# Antibody Fv variants against a Bradyrhizobium acyl carrier protein

Target, acyl carrier protein from Bradyrhizobium: MTTTRDRVEQYVLDYFHRQWPSATDGTSLADDLGLDAYDIYDIGRHLRGWRGASYTPSEFAACAKVKDIVTLIFQKVHVAEG

Starting Fv and first reference, numbered sequentially along each chain: VH: EVQLVQSGAEVKKPGASVKVSCKASGYTITKHKMYWVRQAPGQGLEWIGEIYLFRNRINFNEKFKSRATLTVDTSTSTAYLELSSLRSEDTAVYYCARGPRLAYWGQGTLVTVSS VL: DIQMTQSPSSLSASVGDRVTITCKASQNEINLLAWFQQKPGKAPKGLIYSISNLESGVPSRFSGSGSGTDFTLTISSLQPEDFATYYCQQKGRYSLTFGQGTKVEIK

Predicted starting complex, target first:
Amino acid sequence: MTTTRDRVEQYVLDYFHRQWPSATDGTSLADDLGLDAYDIYDIGRHLRGWRGASYTPSEFAACAKVKDIVTLIFQKVHVAEG
Amino acid sequence: EVQLVQSGAEVKKPGASVKVSCKASGYTITKHKMYWVRQAPGQGLEWIGEIYLFRNRINFNEKFKSRATLTVDTSTSTAYLELSSLRSEDTAVYYCARGPRLAYWGQGTLVTVSS
Amino acid sequence: DIQMTQSPSSLSASVGDRVTITCKASQNEINLLAWFQQKPGKAPKGLIYSISNLESGVPSRFSGSGSGTDFTLTISSLQPEDFATYYCQQKGRYSLTFGQGTKVEIK
């Protein structure tokens, strides 16, 4: 049973690729995509569907890059599965 | 490089409208929020509103919501603020500014409202 | 709708002084409190974002702190180029609010 950062990363990247096909884990949310913290919070709400983790806007305010969203979601919706 | 170049100073009578332009270069205008901020002589900064076409978002300071219109012309890469029913209290320098965190500002447009 | 109250409205200081400016917000949802510097005839320039993070190129003598609804900008050793007006600013979900400003003048 495995929950890996790679699975969360692909889940997050699949979402971003709907609007930003060239996005990578290194893509800057503010500088490259023009997103503010409330935009990032709303994206996080869309991405929590696996485990329904509760986020505050402040938690997403610390995210600067796509990979930071991956880290935050991984910590909140960590799943041990085989 | 990112540049925001605004239209020139305007003198208006009470009751008129003004339309201030902000020509953006160095990026795709729809992909970042454009903010509008004004500053009356000797006074502080006052947010008017913001527009983010990529996400179909427009927000206004409630004070201006009934009188302000924000638009973007993507073919000319130009943002516009239109403020109607002008009063002497609307005399101010009007700025456009771009995200993130209001990092890029236009040079300002003085609008003077006098009878 | 976030209200921001700065104090003092003005202060006089000498080069080398420690300067402290405060900002009180009516609420604080996601710690998006920023500080801006404005010199006469110029557009504002960002100094601090998210309470305590320095913008790129801003000297380390500037620092921000605060929690809850009370926030502080500190200039540890005032320099000649620091005489300006300073604004706090907070972003809400659908709004953006500036404080009234604090003018820092030469004593």

All structures and outcomes here came from computational prediction, not from experiment.

## 1. Heavy-chain His32Phe

His32, in CDR-H1, rested against target Asp31 and Gly34. His32Phe was predicted to bind about as tightly as the reference and was not kept. The phenyl ring retained Gly34 but left Asp31, while heavy-chain Tyr52 reached target Leu35. Histidine's polar atoms appeared dispensable.

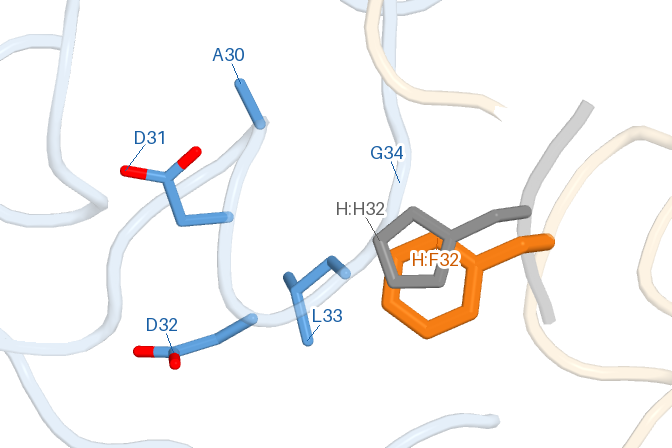
Heavy-chain His32Phe near target Asp31 and Gly34, with the old side chain gray, the new one orange and target residues blue. Only one of the repeated predictions is pictured each time, with dashes for its possible hydrogen bonds; the discussion ignores those that don't recur across predictions.

## 2. Light-chain Ile30Ser

Ile30, in CDR-L1, touched target Ala37, Tyr38 and Pro57. With Ile30Ser, predicted binding weakened, and the reference stayed. No reliable pose emerged, but a small polar side chain probably covered this hydrophobic patch poorly.

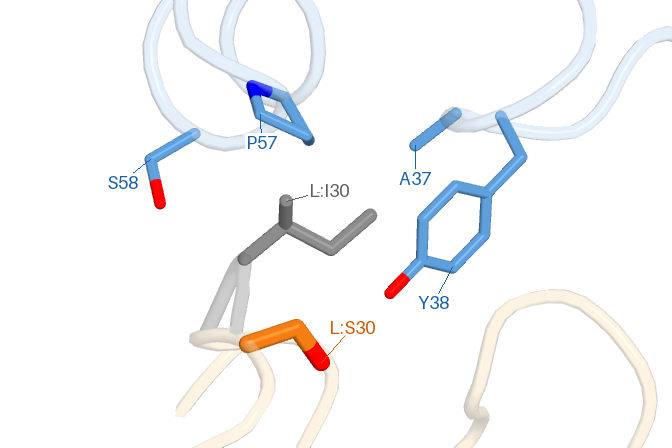
Light-chain Ile30Ser, laid onto the earlier pose, near target Ala37, Tyr38 and Pro57.

## 3. Heavy-chain Phe54Leu + Pro100Arg

Phe54, in CDR-H2, lay against target Gln19 and Trp20, and Pro100, in CDR-H3, against target Ala30. The combined change seemed to hurt predicted binding and was dropped. The variant could not be placed with confidence, and neither the lost aromatic ring nor the long, charged replacement for proline could be singled out.

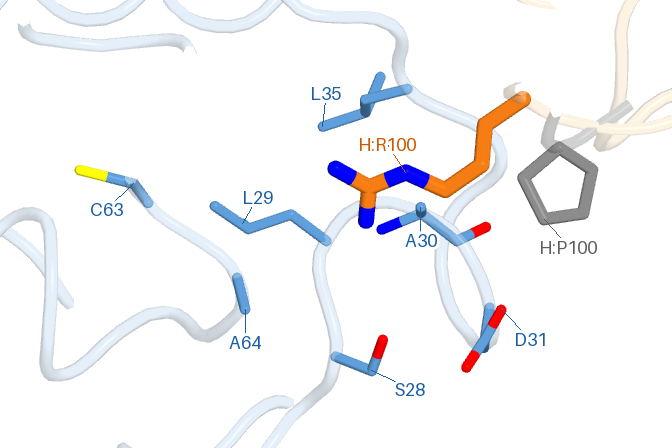
Heavy-chain Pro100Arg, laid onto the earlier pose, near target Ala30, Asp31 and Leu35.

## 4. Heavy-chain Lys33Arg

Lys33, in CDR-H1, formed a salt bridge with target Asp36. Lys33Arg was a stronger predicted binder and became the reference. Arginine lay along Asp36 and paired with both it and target Asp39, while heavy-chain Arg55 met target Leu35. The broad guanidinium group probably spanned the neighboring carboxylates better than lysine's amine could.

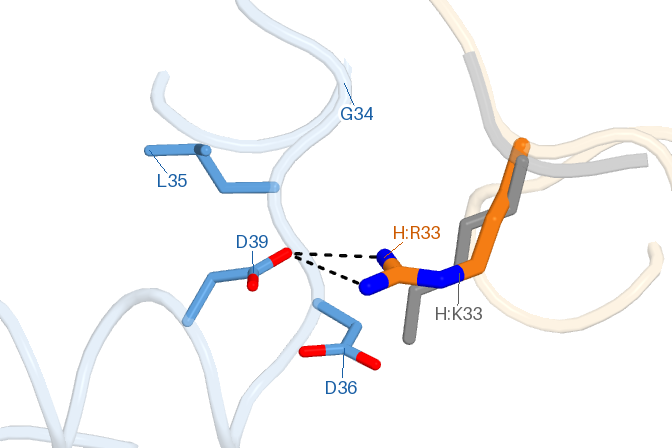
Heavy-chain Lys33Arg near target Asp36 and Asp39.

## 5. Heavy-chain Phe54Ile + light-chain Arg93Val

Phe54 contacted target Gln19 and Trp20. Arg93, in CDR-L3, leaned on target Tyr38 and formed a salt bridge with Asp42. Predicted affinity was compromised, and the pair was discarded.

Ile54 kept Trp20 and hydrogen-bonded to Gln19 through its backbone. Val93 kept only Tyr38, with heavy-chain Arg55 taking over Asp42. Packing was also lost between heavy-chain Arg33 and target Asp36, Arg55 and target Leu35, and light-chain Leu32 and Tyr38. The smaller side chains may have loosened the fit, though their effects were inseparable.

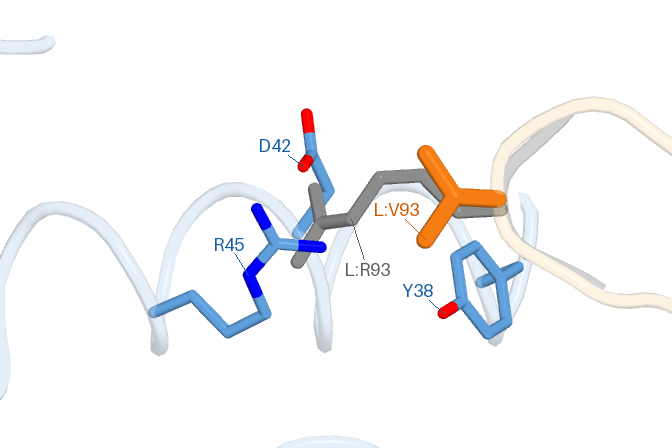
Light-chain Arg93Val near target Tyr38, Asp42 and Arg45, with the old binder laid onto the new pose.

## 6. Light-chain Ile30Tyr

In the current reference, Ile30 touched target Tyr38. Ile30Tyr was modelled as an equally tight binder, so isoleucine stayed. Tyrosine additionally reached target Tyr41 and Pro57, to no evident benefit. Taken with the serine variant, this suggested that the position needed some hydrophobic bulk and that isoleucine supplied enough.

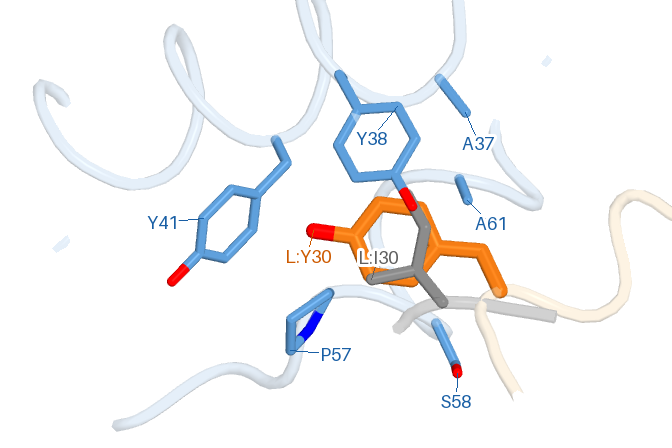
Light-chain Ile30Tyr near target Tyr38, Tyr41 and Pro57.

## 7. Light-chain Glu29Ile

Glu29, in CDR-L1, hydrogen-bonded to target Tyr38. With Glu29Ile, the Fv was expected to bind less avidly, and the mutation was set aside.

Isoleucine made no lasting contact. Heavy-chain Tyr35 gained a hydrogen bond to target Asp36 and light-chain Ile30 reached target Tyr41, but heavy-chain Arg55 left target Leu35, and heavy-chain Glu50 approached the like-charged Asp36. Either the missing bond to Tyr38 or these shifts could have been responsible.

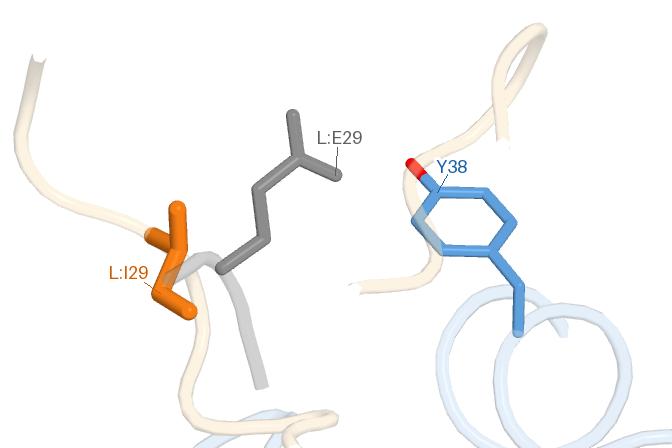
Light-chain Glu29Ile near target Tyr38.

## 8. Heavy-chain Tyr52Trp

Tyr52, in CDR-H2, hydrogen-bonded to the backbone of target Leu33 and Gly34 and rested on Gly34. The Tyr52Trp change seemed to help predicted binding and was carried forward.

Tryptophan gave up those bonds and spread over target Gly34, Leu35 and Asp39, while heavy-chain Arg55 moved from Leu35 to target Gln19. Broad coverage of this loop and the adjoining helix was apparently worth more than the hydroxyl's bonds.

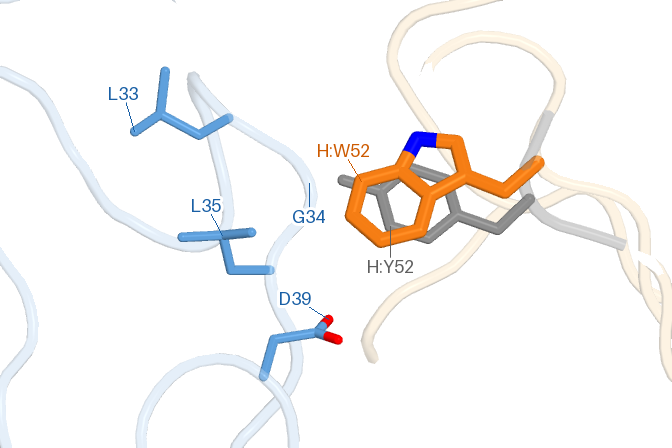
Heavy-chain Tyr52Trp near target Leu33, Gly34, Leu35 and Asp39.

## 9. Heavy-chain His32Tyr + light-chain Leu32Phe

His32 now hydrogen-bonded to the backbone of target Asp31 and touched Asp31 and Gly34. Leu32, in CDR-L1, sat against target Ala37 and Tyr38. This variant was a stronger predicted binder and became the reference.

Tyr32 preserved the hydrogen bond and the Gly34 contact, and Phe32 extended its predecessor's contacts to target Tyr41. Heavy-chain Phe54 gained a backbone hydrogen bond to target Gln19, and heavy-chain Pro100 reached Gly34. Hydrogen bonds from heavy-chain Arg33 to Gly34 and light-chain Glu29 to Tyr38 disappeared. Aromatic packing against the target's tyrosines was a plausible benefit, but neither mutation was tested alone.

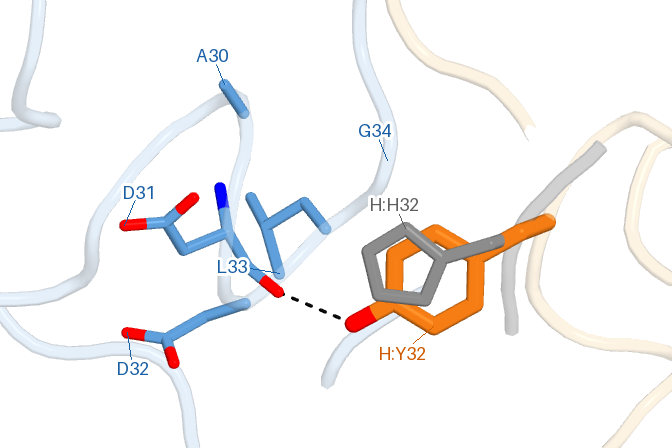
Heavy-chain His32Tyr near target Asp31 and Gly34.

## 10. Heavy-chain Pro100Trp

Pro100 nestled against target Ala30, Gly34 and Asp36. Predicted affinity for Pro100Trp was severely compromised, and proline stayed. Tryptophan contacted target Asp36 and Ala37 but left Ala30 and Gly34, while light-chain Lys91 settled against Asp36. Proline's compact ring, or its restraint on CDR-H3, probably mattered to the fit.

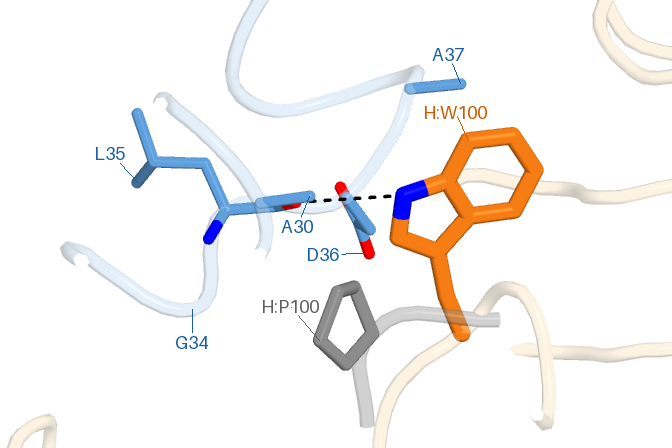
Heavy-chain Pro100Trp near target Ala30, Gly34, Asp36 and Ala37.

## 11. Heavy-chain Pro100His + light-chain Ser50Gly

Pro100 contacted target Ala30, Gly34 and Asp36, whereas Ser50, in CDR-L2, only grazed target Ala37. The resulting Fv was predicted to be a far looser binder and was not kept.

His100 merely brushed Asp36. Gly50 made a backbone-to-backbone hydrogen bond with target Ser58, and heavy-chain Lys31 reached target Asp32. The lost proline was the likelier cause, given the preceding variant, although glycine's share was unknown.

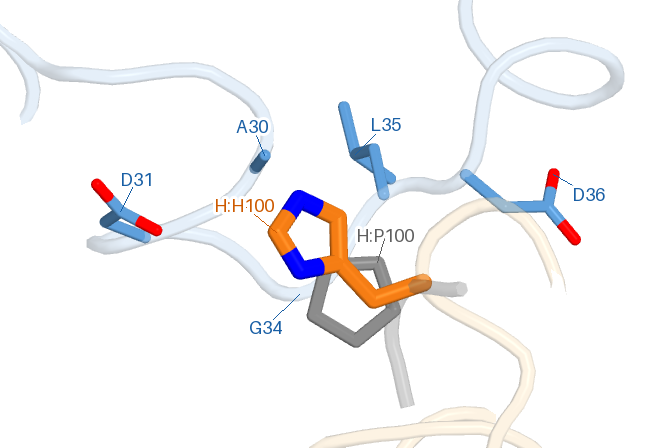
Heavy-chain Pro100His near target Ala30, Gly34 and Asp36.

## 12. Heavy-chain Pro100Ser

The starting point was again Pro100, against target Ala30, Gly34 and Asp36. With Pro100Ser, the Fv was expected to bind much less avidly, so the reference stood.

Serine hydrogen-bonded to the backbone of target Leu35 and touched Leu35 and Asp36, but left Ala30 and Gly34. Heavy-chain Phe54 lost its bond to target Gln19. Since both small and large replacements fared badly, proline's particular shape and rigidity seemed a better explanation than size.

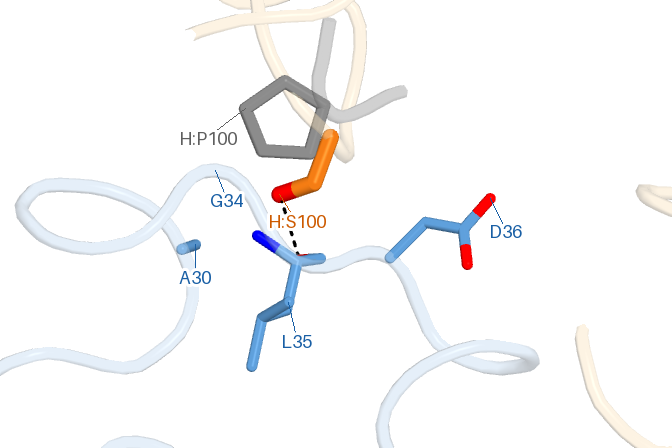
Heavy-chain Pro100Ser near target Ala30, Gly34, Leu35 and Asp36.

## 13. Heavy-chain Trp52His

Trp52 covered target Gly34, Leu35 and Asp39. The Trp52His change hurt predicted binding badly and was dropped.

Histidine only skimmed Gly34 and Asp39. On the heavy chain, Phe54 lost its bond to target Gln19, Arg55 left target Trp20 and Pro100 left Gly34. New contacts from heavy-chain Lys31 to target Leu33 and heavy-chain Arg57 to target Asp42 did not compensate. The large indole probably both filled this site and steadied its neighbors.

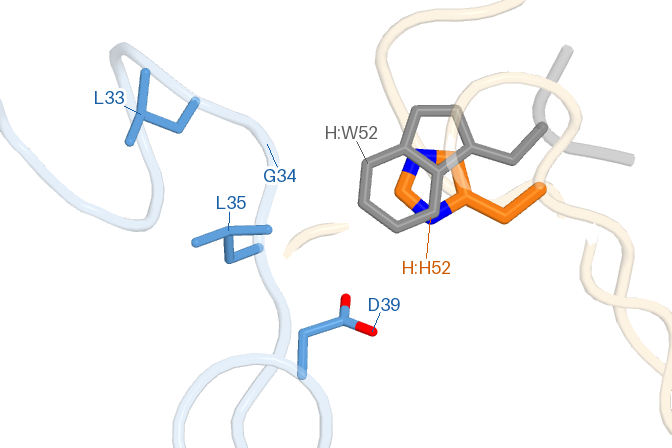
Heavy-chain Trp52His near target Gly34, Leu35 and Asp39.

## 14. Heavy-chain Tyr32Phe

Tyr32 hydrogen-bonded to the backbone of target Asp31 and rested on Gly34. Tyr32Phe was predicted to be about equally effective, and tyrosine was retained. Phenylalanine touched both residues without the bond, so the ring seemed sufficient. With variant 1, this pointed indirectly to light-chain Leu32Phe as the main contributor in variant 9.

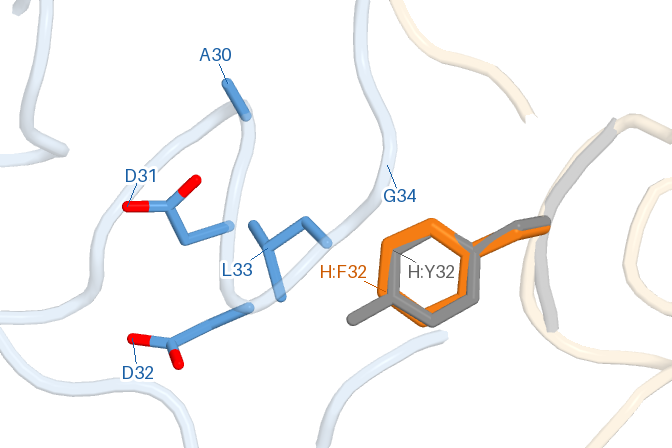
Heavy-chain Tyr32Phe near target Asp31 and Gly34.

## 15. Heavy-chain Tyr35His

Tyr35, in CDR-H1, had only marginal contact with target Asp36. Predicted affinity for Tyr35His was essentially unaltered, as was the reference. Histidine did not engage the target consistently, fitting a peripheral role. Heavy-chain Trp52 also lost target Gly34, and heavy-chain Phe54 its bond to target Gln19, suggesting that neither contact was essential.

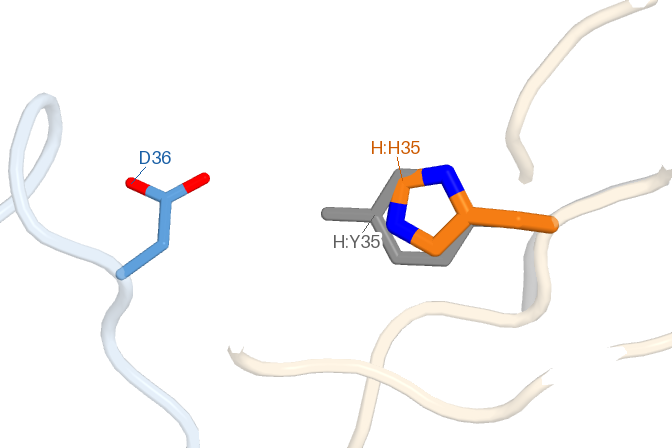
Heavy-chain Tyr35His near target Asp36.

## 16. Heavy-chain Tyr32Asp + light-chain Arg93Leu

Tyr32 engaged target Asp31 and Gly34. Arg93 touched target Tyr38 and paired with Asp42, close to the like-charged Arg45. This combination was modelled as a much looser binder and was discarded.

The pose changed. Asp32 held no stable contact, while Leu93 lay against target Tyr15, Trp20, Asp39 and Ile43 and hydrogen-bonded to Asp42 through its backbone. A carboxylate beside target Asp31 may have been repelled, but the leucine could also have contributed.

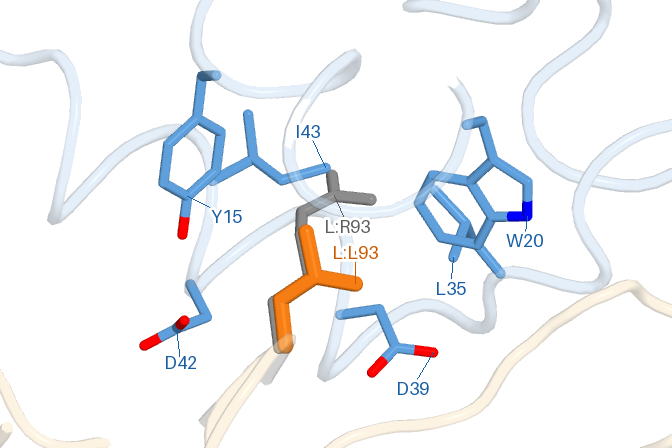
Light-chain Arg93Leu near target Tyr15, Trp20, Asp39, Asp42 and Ile43, with the old binder laid onto the new pose.

## 17. Light-chain Arg93Phe

Arg93 lay against target Tyr38, between the acidic Asp42 and basic Arg45. With Arg93Phe, the Fv was expected to bind much as before, and arginine stayed. Phenylalanine kept only the Tyr38 contact. Relief from Arg45's repulsion may have offset the lost salt bridge, or covering Tyr38 may have been this position's main role.

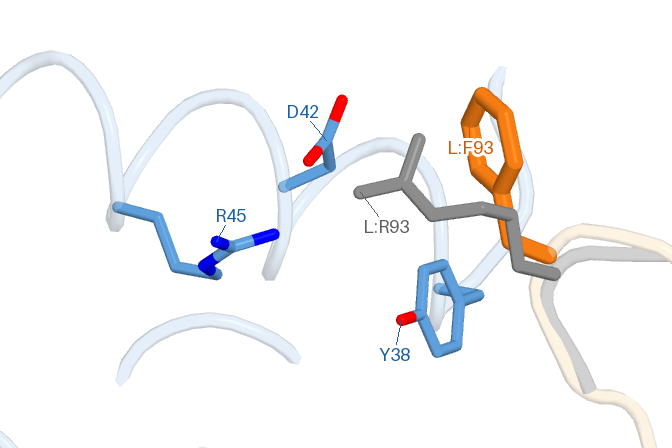
Light-chain Arg93Phe near target Tyr38, Asp42 and Arg45.

## The resulting design

Variant 9 was the best overall, carrying heavy-chain His32Tyr + Lys33Arg + Tyr52Trp and light-chain Leu32Phe. It was predicted to bind far better than the starting Fv, with moderate confidence in the modelled interface.

Final sequence: VH: EVQLVQSGAEVKKPGASVKVSCKASGYTITKYRMYWVRQAPGQGLEWIGEIWLFRNRINFNEKFKSRATLTVDTSTSTAYLELSSLRSEDTAVYYCARGPRLAYWGQGTLVTVSS VL: DIQMTQSPSSLSASVGDRVTITCKASQNEINFLAWFQQKPGKAPKGLIYSISNLESGVPSRFSGSGSGTDFTLTISSLQPEDFATYYCQQKGRYSLTFGQGTKVEIK

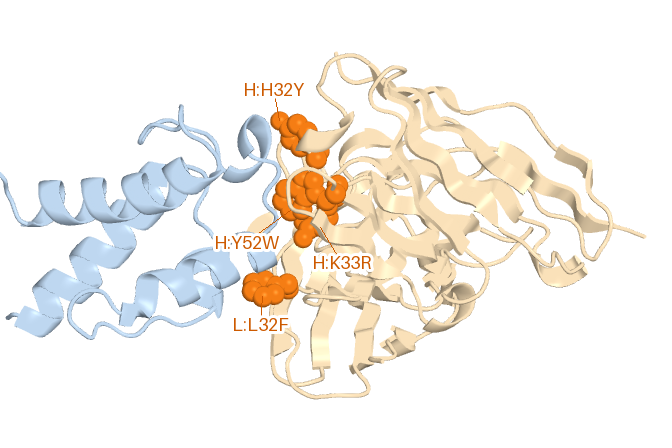
The final complex, with the target pale blue, the binder pale orange and side chains differing from the start as orange spheres.

## What the predictions favored

Around the target's Gly34 to Asp39 stretch, the predictions favored three heavy-chain residues: arginine at 33 to pair with Asp36 and Asp39, tryptophan at 52 to cover Gly34, Leu35 and Asp39, and proline at 100 against Ala30, Gly34 and Asp36. Heavy-chain 32 accepted histidine, phenylalanine or tyrosine. Heavy-chain Phe54 and Arg55 met target Gln19 and Trp20, though neither was varied alone.

The target's helical face at Ala37, Tyr38 and Tyr41 suited substantial hydrophobic side chains from the light chain: isoleucine or tyrosine at 30 and probably phenylalanine at 32. At light-chain 93, arginine and phenylalanine served about equally.

The predictions most strongly disfavored replacing heavy-chain Pro100 or shrinking heavy-chain Trp52 to histidine. They also disfavored serine at light-chain 30, isoleucine at light-chain 29 and, less certainly, aspartate at heavy-chain 32. Added hydrogen bonds did not rescue variants that had lost close packing over the target's loop.